The target was a YbaB/EbfC family DNA-binding protein from Streptosporangiaceae.

Target sequence: MTTPPPTGDPELDRALAEMAAQTAKFEEVSRLLQETRGRGESAGGQVAVEITPQGSLAALHIDPRAMRLGSKALTEAIVEAYRLAEEDVTGRSFDIARTVTET

Starting nanobody, numbered sequentially along the chain: QVQLQESGGGLVQAGGSLRLSCAASGNIFSINSMGWYRQAPGKEREFVAGISNRGFRKYADSVKGRFTISRDNAKNTVYLQMNSLKPEDTAVYYCAVLPIITRPPILYGFYWGQGTQVTVSS

Predicted structure:
Amino acid sequence: MTTPPPTGDPELDRALAEMAAQTAKFEEVSRLLQETRGRGESAGGQVAVEITPQGSLAALHIDPRAMRLGSKALTEAIVEAYRLAEEDVTGRSFDIARTVTET
Amino acid sequence: QVQLQESGGGLVQAGGSLRLSCAASGNIFSINSMGWYRQAPGKEREFVAGISNRGFRKYADSVKGRFTISRDNAKNTVYLQMNSLKPEDTAVYYCAVLPIITRPPILYGFYWGQGTQVTVSS
């Protein structure tokens, strides 16, 4: 139920309808954000990171050929991919919010 | 719920600068990210800049290098420093906040602010 039943008071009914509409938009944004992932790549695509909007690591891919980088360079590549994924998910999250709330 | 108060808009000559501010109050623990959109007459609202609660920033390509977003967590305020302004930057600028995705959000809505007009004359 997206709108509560009428009370007979026009001002109260208007306020309740507005609260219900705002709640529905929040729930839709939250639902879409839960499915969103940011992606970052480094080392020519040999390292890829995916994260959630909250910053949790969802996936890490390391191409076997990336092992040739050595541990220091591989570590730096993972951190760079993570940084890029964070920037990506930030932008994607605002795109979702814009799309849902433009009406 | 979160309330947004925007300020800092105005009329400025091309090449000039403005600093927009947006203070958030109310249920501030629900905020994950803060940012700015803009809308020019006859155009769709577009993303300008955003900053996550972890400090990661994203800019639209059209403003990268000229605009800087920052956040004062103690004041729950987001700033947009706009330098090297162009007539194409003329728009209503809207502050926005995104929720923290948690199970029990209390009557928390995603909000645009009321907007602040930025006019860049040539």
């Amino acid at each position: 139920m997206t709108t509560p039943p009428p009370t007979g008071d026009p001002e109260l009914d208007r306020a309740l309808a507005e609260m219900a509409a705002q709640t529905a938009k929040f729930e839709e944004v939250s639902r879409l954000l839960q499915e969103t992932r940011g992606r970052g790549e480094s080392a020519g695509g040999q390292v890829a990171v995916e994260i959630t909007p909250q910053g949790s690591l969802a996936a890490l891919h390391i191409d076997p050929r990336a092992m040739r980088l050595g541990s220091k360079a591989l570590t730096e590549a993972i951190v760079e991919a993570y940084r890029l994924a964070e920037e990506d998910v930030t932008g994607r999250s605002f795109d979702i919010a814009r799309t849902v709330t433009e009406t | 719920q979160v309330q947004l108060q925007e300020s800092g808009g105005g009329l400025v000559q091309a090449g000039g600068s403005l600093r927009l501010s947006c203070a958030a109050s109310g249920n501030i623990f629900s905020i994950n990210s803060m940012g700015w959109y803009r809308q020019a007459p006859g155009k769709e609202r577009e993303f300008v800049a955003g900053i996550s609660n972890r400090g990661f920033r994203k800019y639209a390509d059209s403003v990268k290098g000229r605009f800087t977003i920052s956040r004062d967590n103690a004041k729950n305020t987001v700033y947009l420093q706009m330098n090297s302004l162009k007539p194409e930057d003329t728009a209503v600028y809207y502050c926005a906040v995104l929720p923290i995705i948690t199970r029990p959000p209390i009557l928390y809505g995603f909000y645009w602010g009321q907007g602040t007009q930025v006019t860049v004359s040539s």

All structures and effects described here are unverified model predictions rather than measurements.

The first candidate carried R54A in CDR2. Binder R54 had hydrogen-bonded to the backbone of target P53 and Q54, packed against Q54 and formed a salt bridge with E86. Predicted binding weakened relative to the parent sequence. The model could no longer place the binder reliably, probably because alanine could not replace the polar links that anchored the starting pose.

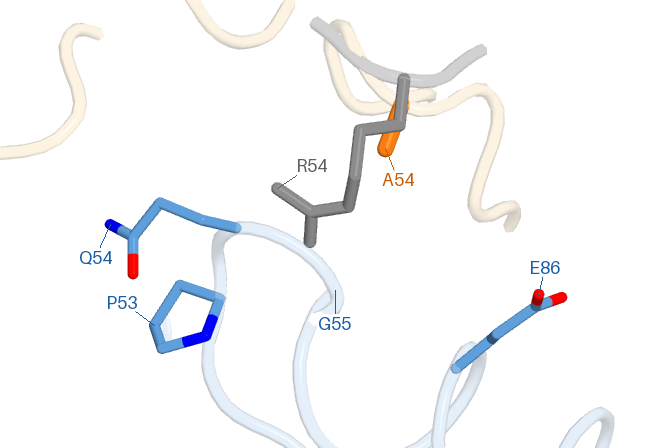
R54A near target P53, Q54 and E86, with the old side chain gray, the new one orange and target residues blue. Only one of the repeated predictions is pictured each time, with dashes for its possible hydrogen bonds; only those that persist from model to model count as bonds in the text.

The next candidate combined M34L, S52T and F110N. Binder M34 and S52 had grazed target F94 and T90, respectively, while F110 in CDR3 lay against A97 and T101. Introducing these mutations sharply lowered predicted affinity and left the pose uncertain. Replacing an aromatic ring with a small amide may have cost useful packing on the helix, although that change was not isolated.

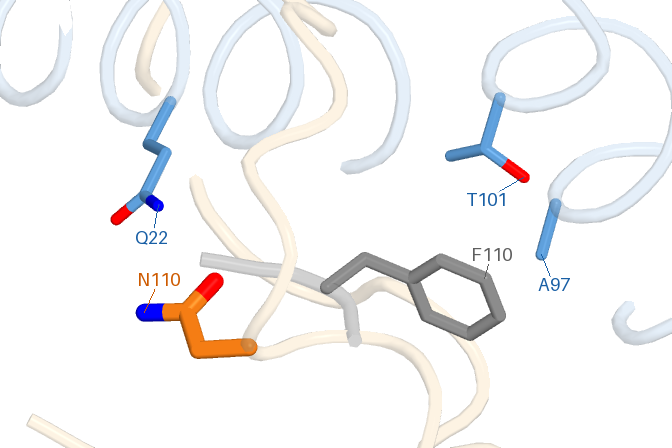
F110N near target A97 and T101, with the variant laid onto the parent's pose.

S52T appeared again, with F56L and I101V. Besides the light contact of S52, binder F56 had packed against target R83 and E86, and I101 against L33, Q34, P53 and Q54. Modelled affinity decreased greatly, and no dependable pose emerged. Shrinking two hydrophobic side chains at once may have removed too much contact surface.

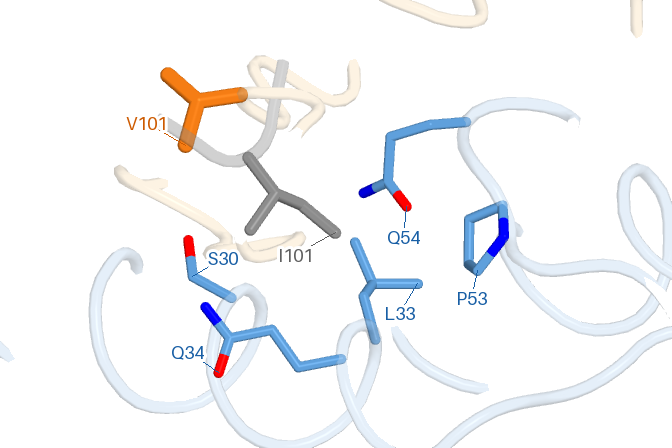
I101V near target L33, Q34, P53 and Q54, with the variant laid onto the parent's pose.

K58R changed a CDR2 lysine that rested on target T90 and G91. The predicted outcome for target engagement was a large loss, with no trustworthy placement of the binder. Since the charge was preserved, the broader guanidinium group may have fitted this stretch of helix less well than lysine did.

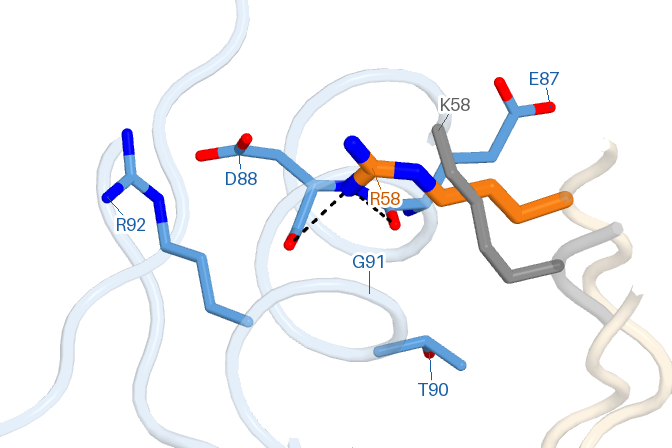
K58R near target E87, T90 and G91.

N32P, P99A and I101V were tested together. Binder N32 had brushed target P53, P99 had packed against F26, and I101 had contacted L33, Q34, P53 and Q54. Computed binding was about unchanged from the parent sequence, which was kept. In a shifted pose, A99 and V101 made no lasting contact and binder L98 left target S93 and F94. However, P32 met target Q54, and the backbones of binder I106 and Y108 hydrogen-bonded to Q34 and S30. The gains apparently offset the losses.

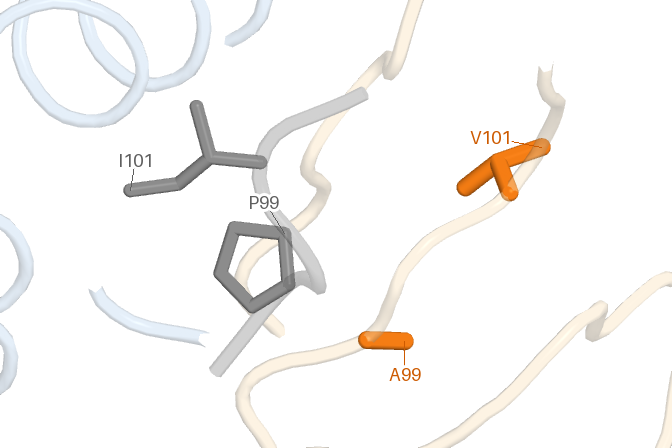
I101V and P99A, with the old binder laid onto the new pose and no target residue close enough to draw.

Y111M replaced a CDR3 tyrosine that had no persistent contact with the target. Introducing it greatly reduced expected affinity, and the binding geometry became uncertain. Interface contacts did not explain this result, though the tyrosine may have supported the shape of the loop.

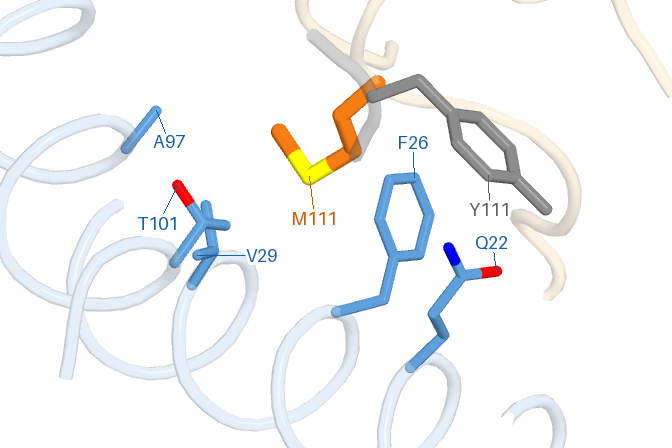
Y111M with target F26, A97 and T101 among the residues drawn.

Another candidate carried G50K, A96Y and L107A. All three original residues had been at the margins of contact: binder G50 with target T90 and F94, A96 with F94, and L107 with T23. Predicted affinity fell steeply, and the model found no convincing pose. Two much larger side chains may have crowded the space occupied by target F94.

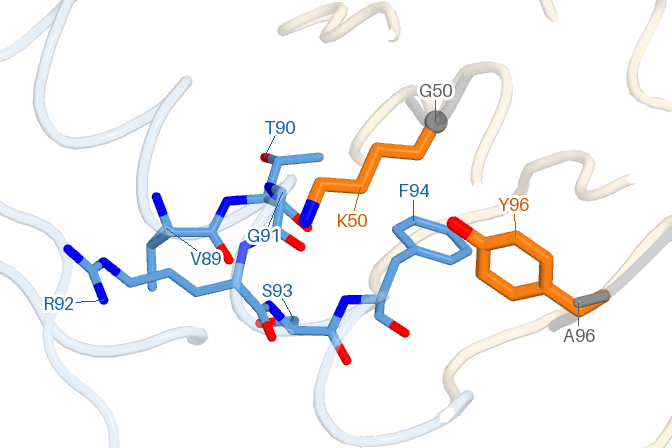
G50K and A96Y near target T90 and F94, with the variant laid onto the parent's pose.

G50F was combined with P99N and I101N. Binder G50 had sat just within reach of target T90 and F94, P99 against F26, and I101 against L33, Q34, P53 and Q54. The modelled outcome was a loss of engagement, without a reliable pose. Added bulk at position 50 or polar amides on a largely hydrophobic patch could each have contributed.

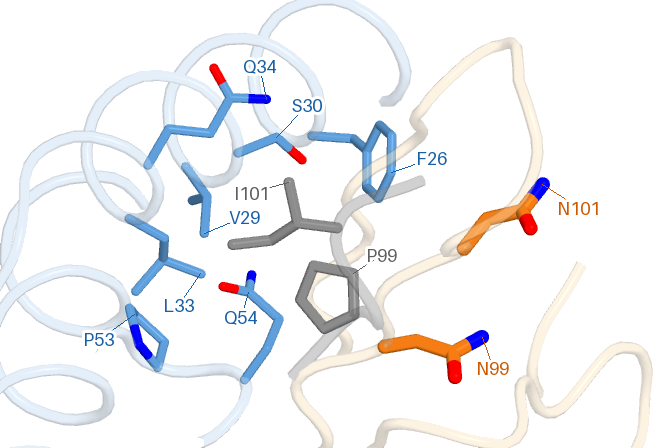
I101N and P99N near target F26, L33 and P53, with the variant laid onto the parent's pose.

F56L, P105L and Y111D followed. Binder F56 had contacted target R83 and E86, and P105 had contacted F26, whereas Y111 had no steady partner. Predicted binding was much weaker than for the parent sequence, and the complex was poorly defined. This was consistent with a structural role for Y111, although F56L and the loss of a loop-stiffening proline were also possible causes.

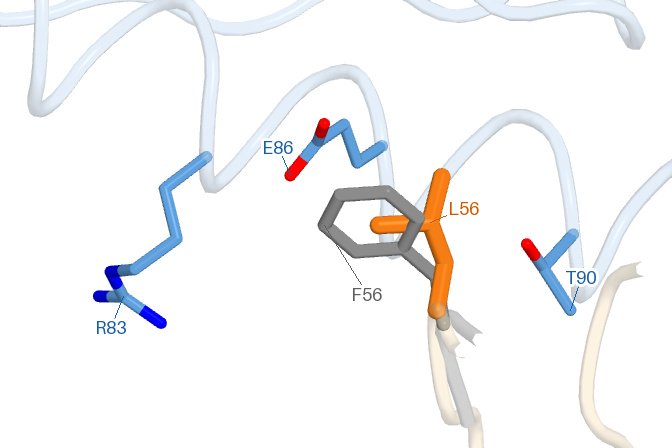
F56L near target R83, E86 and T90.

M34L returned alongside L98R and P105I. Binder M34 had skimmed target F94, L98 had packed against S93 and F94, and P105 against F26. Introducing the three lowered computed affinity substantially, and no credible pose remained. Burying a charge beside target F94 was a plausible cost, but it could not be separated from the other changes.

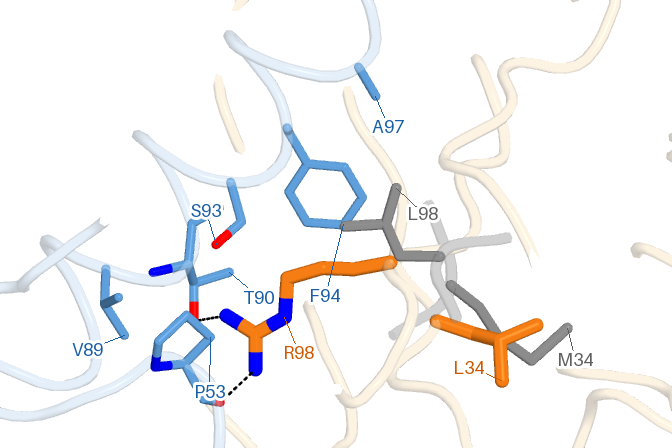
L98R and M34L near target S93, F94 and A97.

S33L changed a CDR1 serine that packed against target F94. Predicted affinity increased greatly, and this candidate became the parent sequence. The new leucine covered both S93 and F94. The pose shifted, bringing binder F110 onto target F94 and R98, and binder F56 away from R83 and onto G55. Binder Y37 lost its hydrogen bond to the F94 backbone, and R54 lost its salt bridge to E86. Better hydrophobic enclosure of target F94 probably outweighed those polar losses.

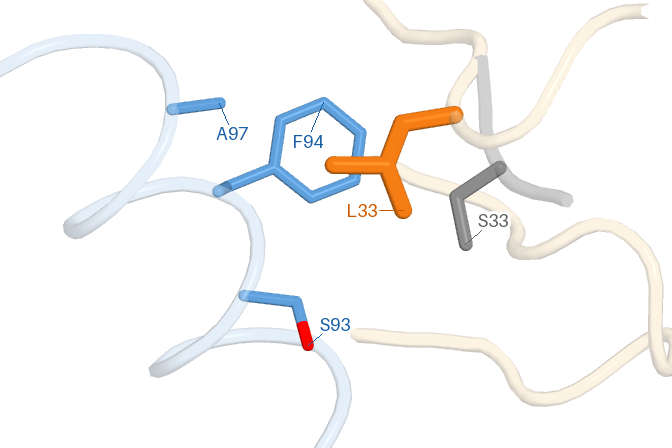
S33L near target S93, F94 and A97.

N53D, F56I and I106P were added to this parent. Binder N53 and I106 had no stable contacts, while F56 now lay against target I51, G55, E86 and V89. The expected outcome was a loss of engagement, so the mutations were dropped. D53 found no partner, I56 packed against target E86 and E87, and P106 only grazed S30. The pose moved, and binder K58 left target E87 and T90. That displacement, or the added negative charge on a binder facing these glutamates, may have been responsible.

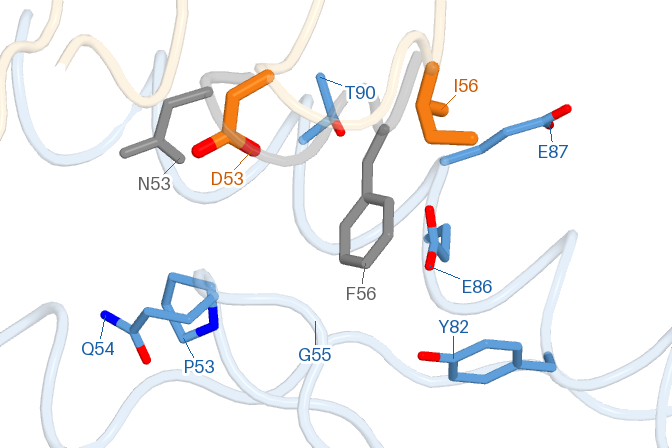
F56I and N53D near target G55, E86 and E87.

F56I was then paired with S52N and G109K. Binder F56 had the same four partners, S52 lightly touched target T90, and G109 lightly touched T101. Modelled binding improved on the parent sequence, and all three mutations were carried forward. N52 hydrogen-bonded to the target P53 backbone, while I56 packed against E86 and made a backbone hydrogen bond to T90. K109 remained peripheral. Binder I100, P105 and Y108 gained packing on target F26, Q22 and V29, respectively, though R54 lost its hydrogen bond to Q54. The new bonds may have seated CDR2 better, but no single mutation could be credited.

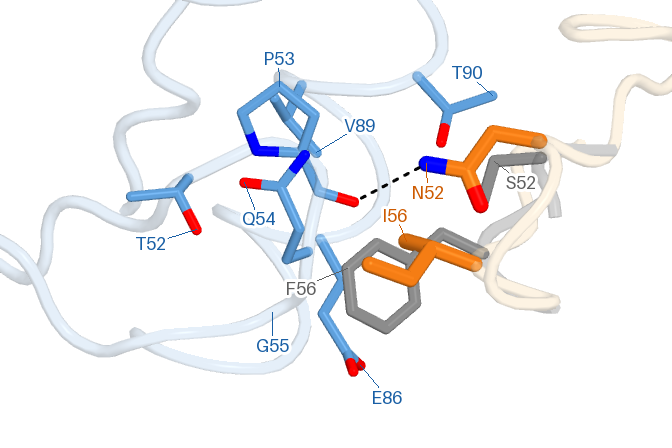
F56I and S52N near target P53, E86 and T90.

R57T shortened a CDR2 arginine that loosely contacted target E86, E87 and T90. Introducing it lowered predicted affinity, and it was not kept. T57 only brushed E87. Binder N52 switched its hydrogen bond from target P53 to T90, I56 lost its bond to T90, and K58 left E87. Although R54 regained its salt bridge, the result suggested that R57 helped position CDR2 beside the acidic patch.

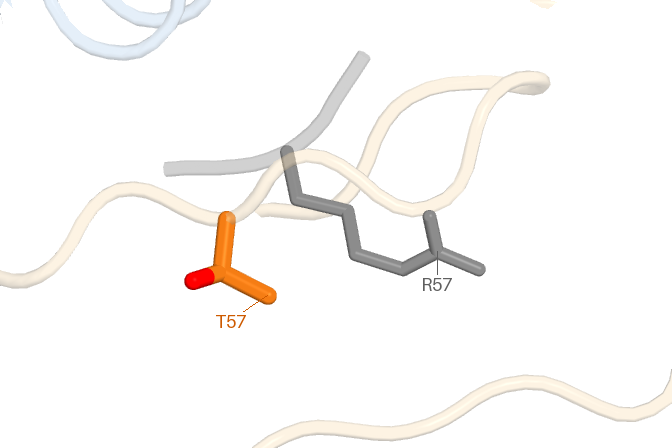
R57T, with no target residue close enough to draw.

R54A was revisited with I100L and I106P. In this parent, binder R54 only packed against target Q54, and I100 and I106 both lay against F26. Computed affinity increased, and the candidate became the parent sequence. All three replacements kept those contacts. Binder I56 also reached target V89, L98 reached target L33, and R103 hydrogen-bonded to Q22. The arginine had probably become dispensable once its polar bonds were gone, although the gain belonged to the three mutations together.

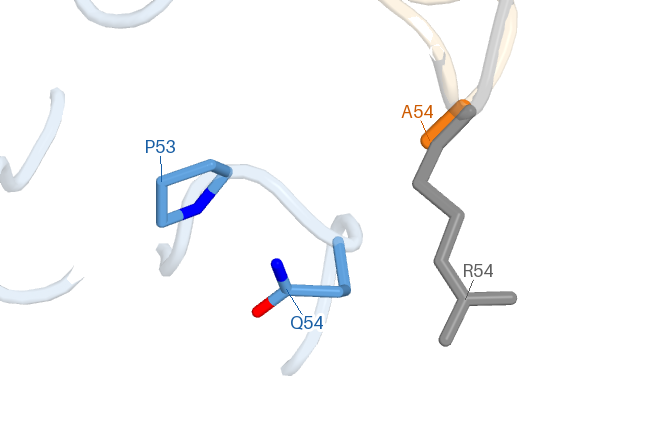
R54A near target P53 and Q54.

N52K, K58S and P106W were tested next. Binder N52 had hydrogen-bonded to the target P53 backbone, K58 had packed along E87, T90 and G91, and P106 against F26. The predicted outcome was a large loss of engagement, with the pose unresolved. The mutations may have disturbed two CDR2 anchors while crowding the contact with target F26.

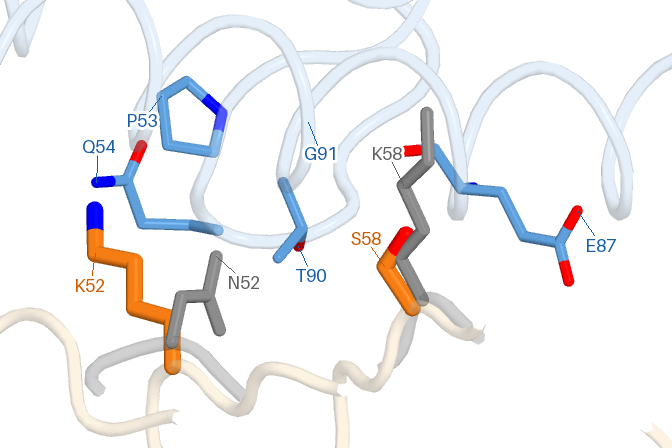
N52K and K58S near target P53, E87, T90 and G91, with the variant laid onto the parent's pose.

The best design carried S33L, S52N, R54A, F56I, I100L, I106P and G109K. It had a confidently modelled interface and was predicted to bind far better than the starting nanobody.

Final sequence: QVQLQESGGGLVQAGGSLRLSCAASGNIFSINLMGWYRQAPGKEREFVAGINNAGIRKYADSVKGRFTISRDNAKNTVYLQMNSLKPEDTAVYYCAVLPLITRPPPLYKFYWGQGTQVTVSS

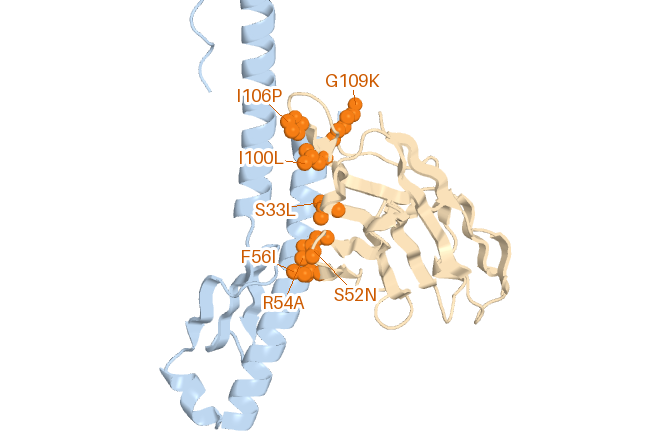
The final complex, with the target pale blue, the binder pale orange and side chains that differ from the start as orange spheres.

Overall, the predictions favored hydrophobic packing around two target phenylalanines. Target F94 was enclosed by binder L33, Y37, F47 and F110, with leucine at position 33 giving the only gain traced to a single mutation. Target F26 was covered by binder L100, P106 and Y108, while binder L98 packed against target L33, A97 and T101. Around these patches, the favored design used asparagine at 52 to bond to the target P53 backbone, isoleucine at 56 against E86 and V89, and basic residues at 57, 58 and 64 near E87. Binder R103 and W112 added hydrogen bonds to target Q22 and E102.

The predictions disfavored K58R, R57T and Y111M individually, and R54A while that arginine still held its polar bonds. Bulky residues at 50 or 96 and polar replacements for L98 or F110 also looked worth avoiding, though these were tested only in combinations and on the starting design.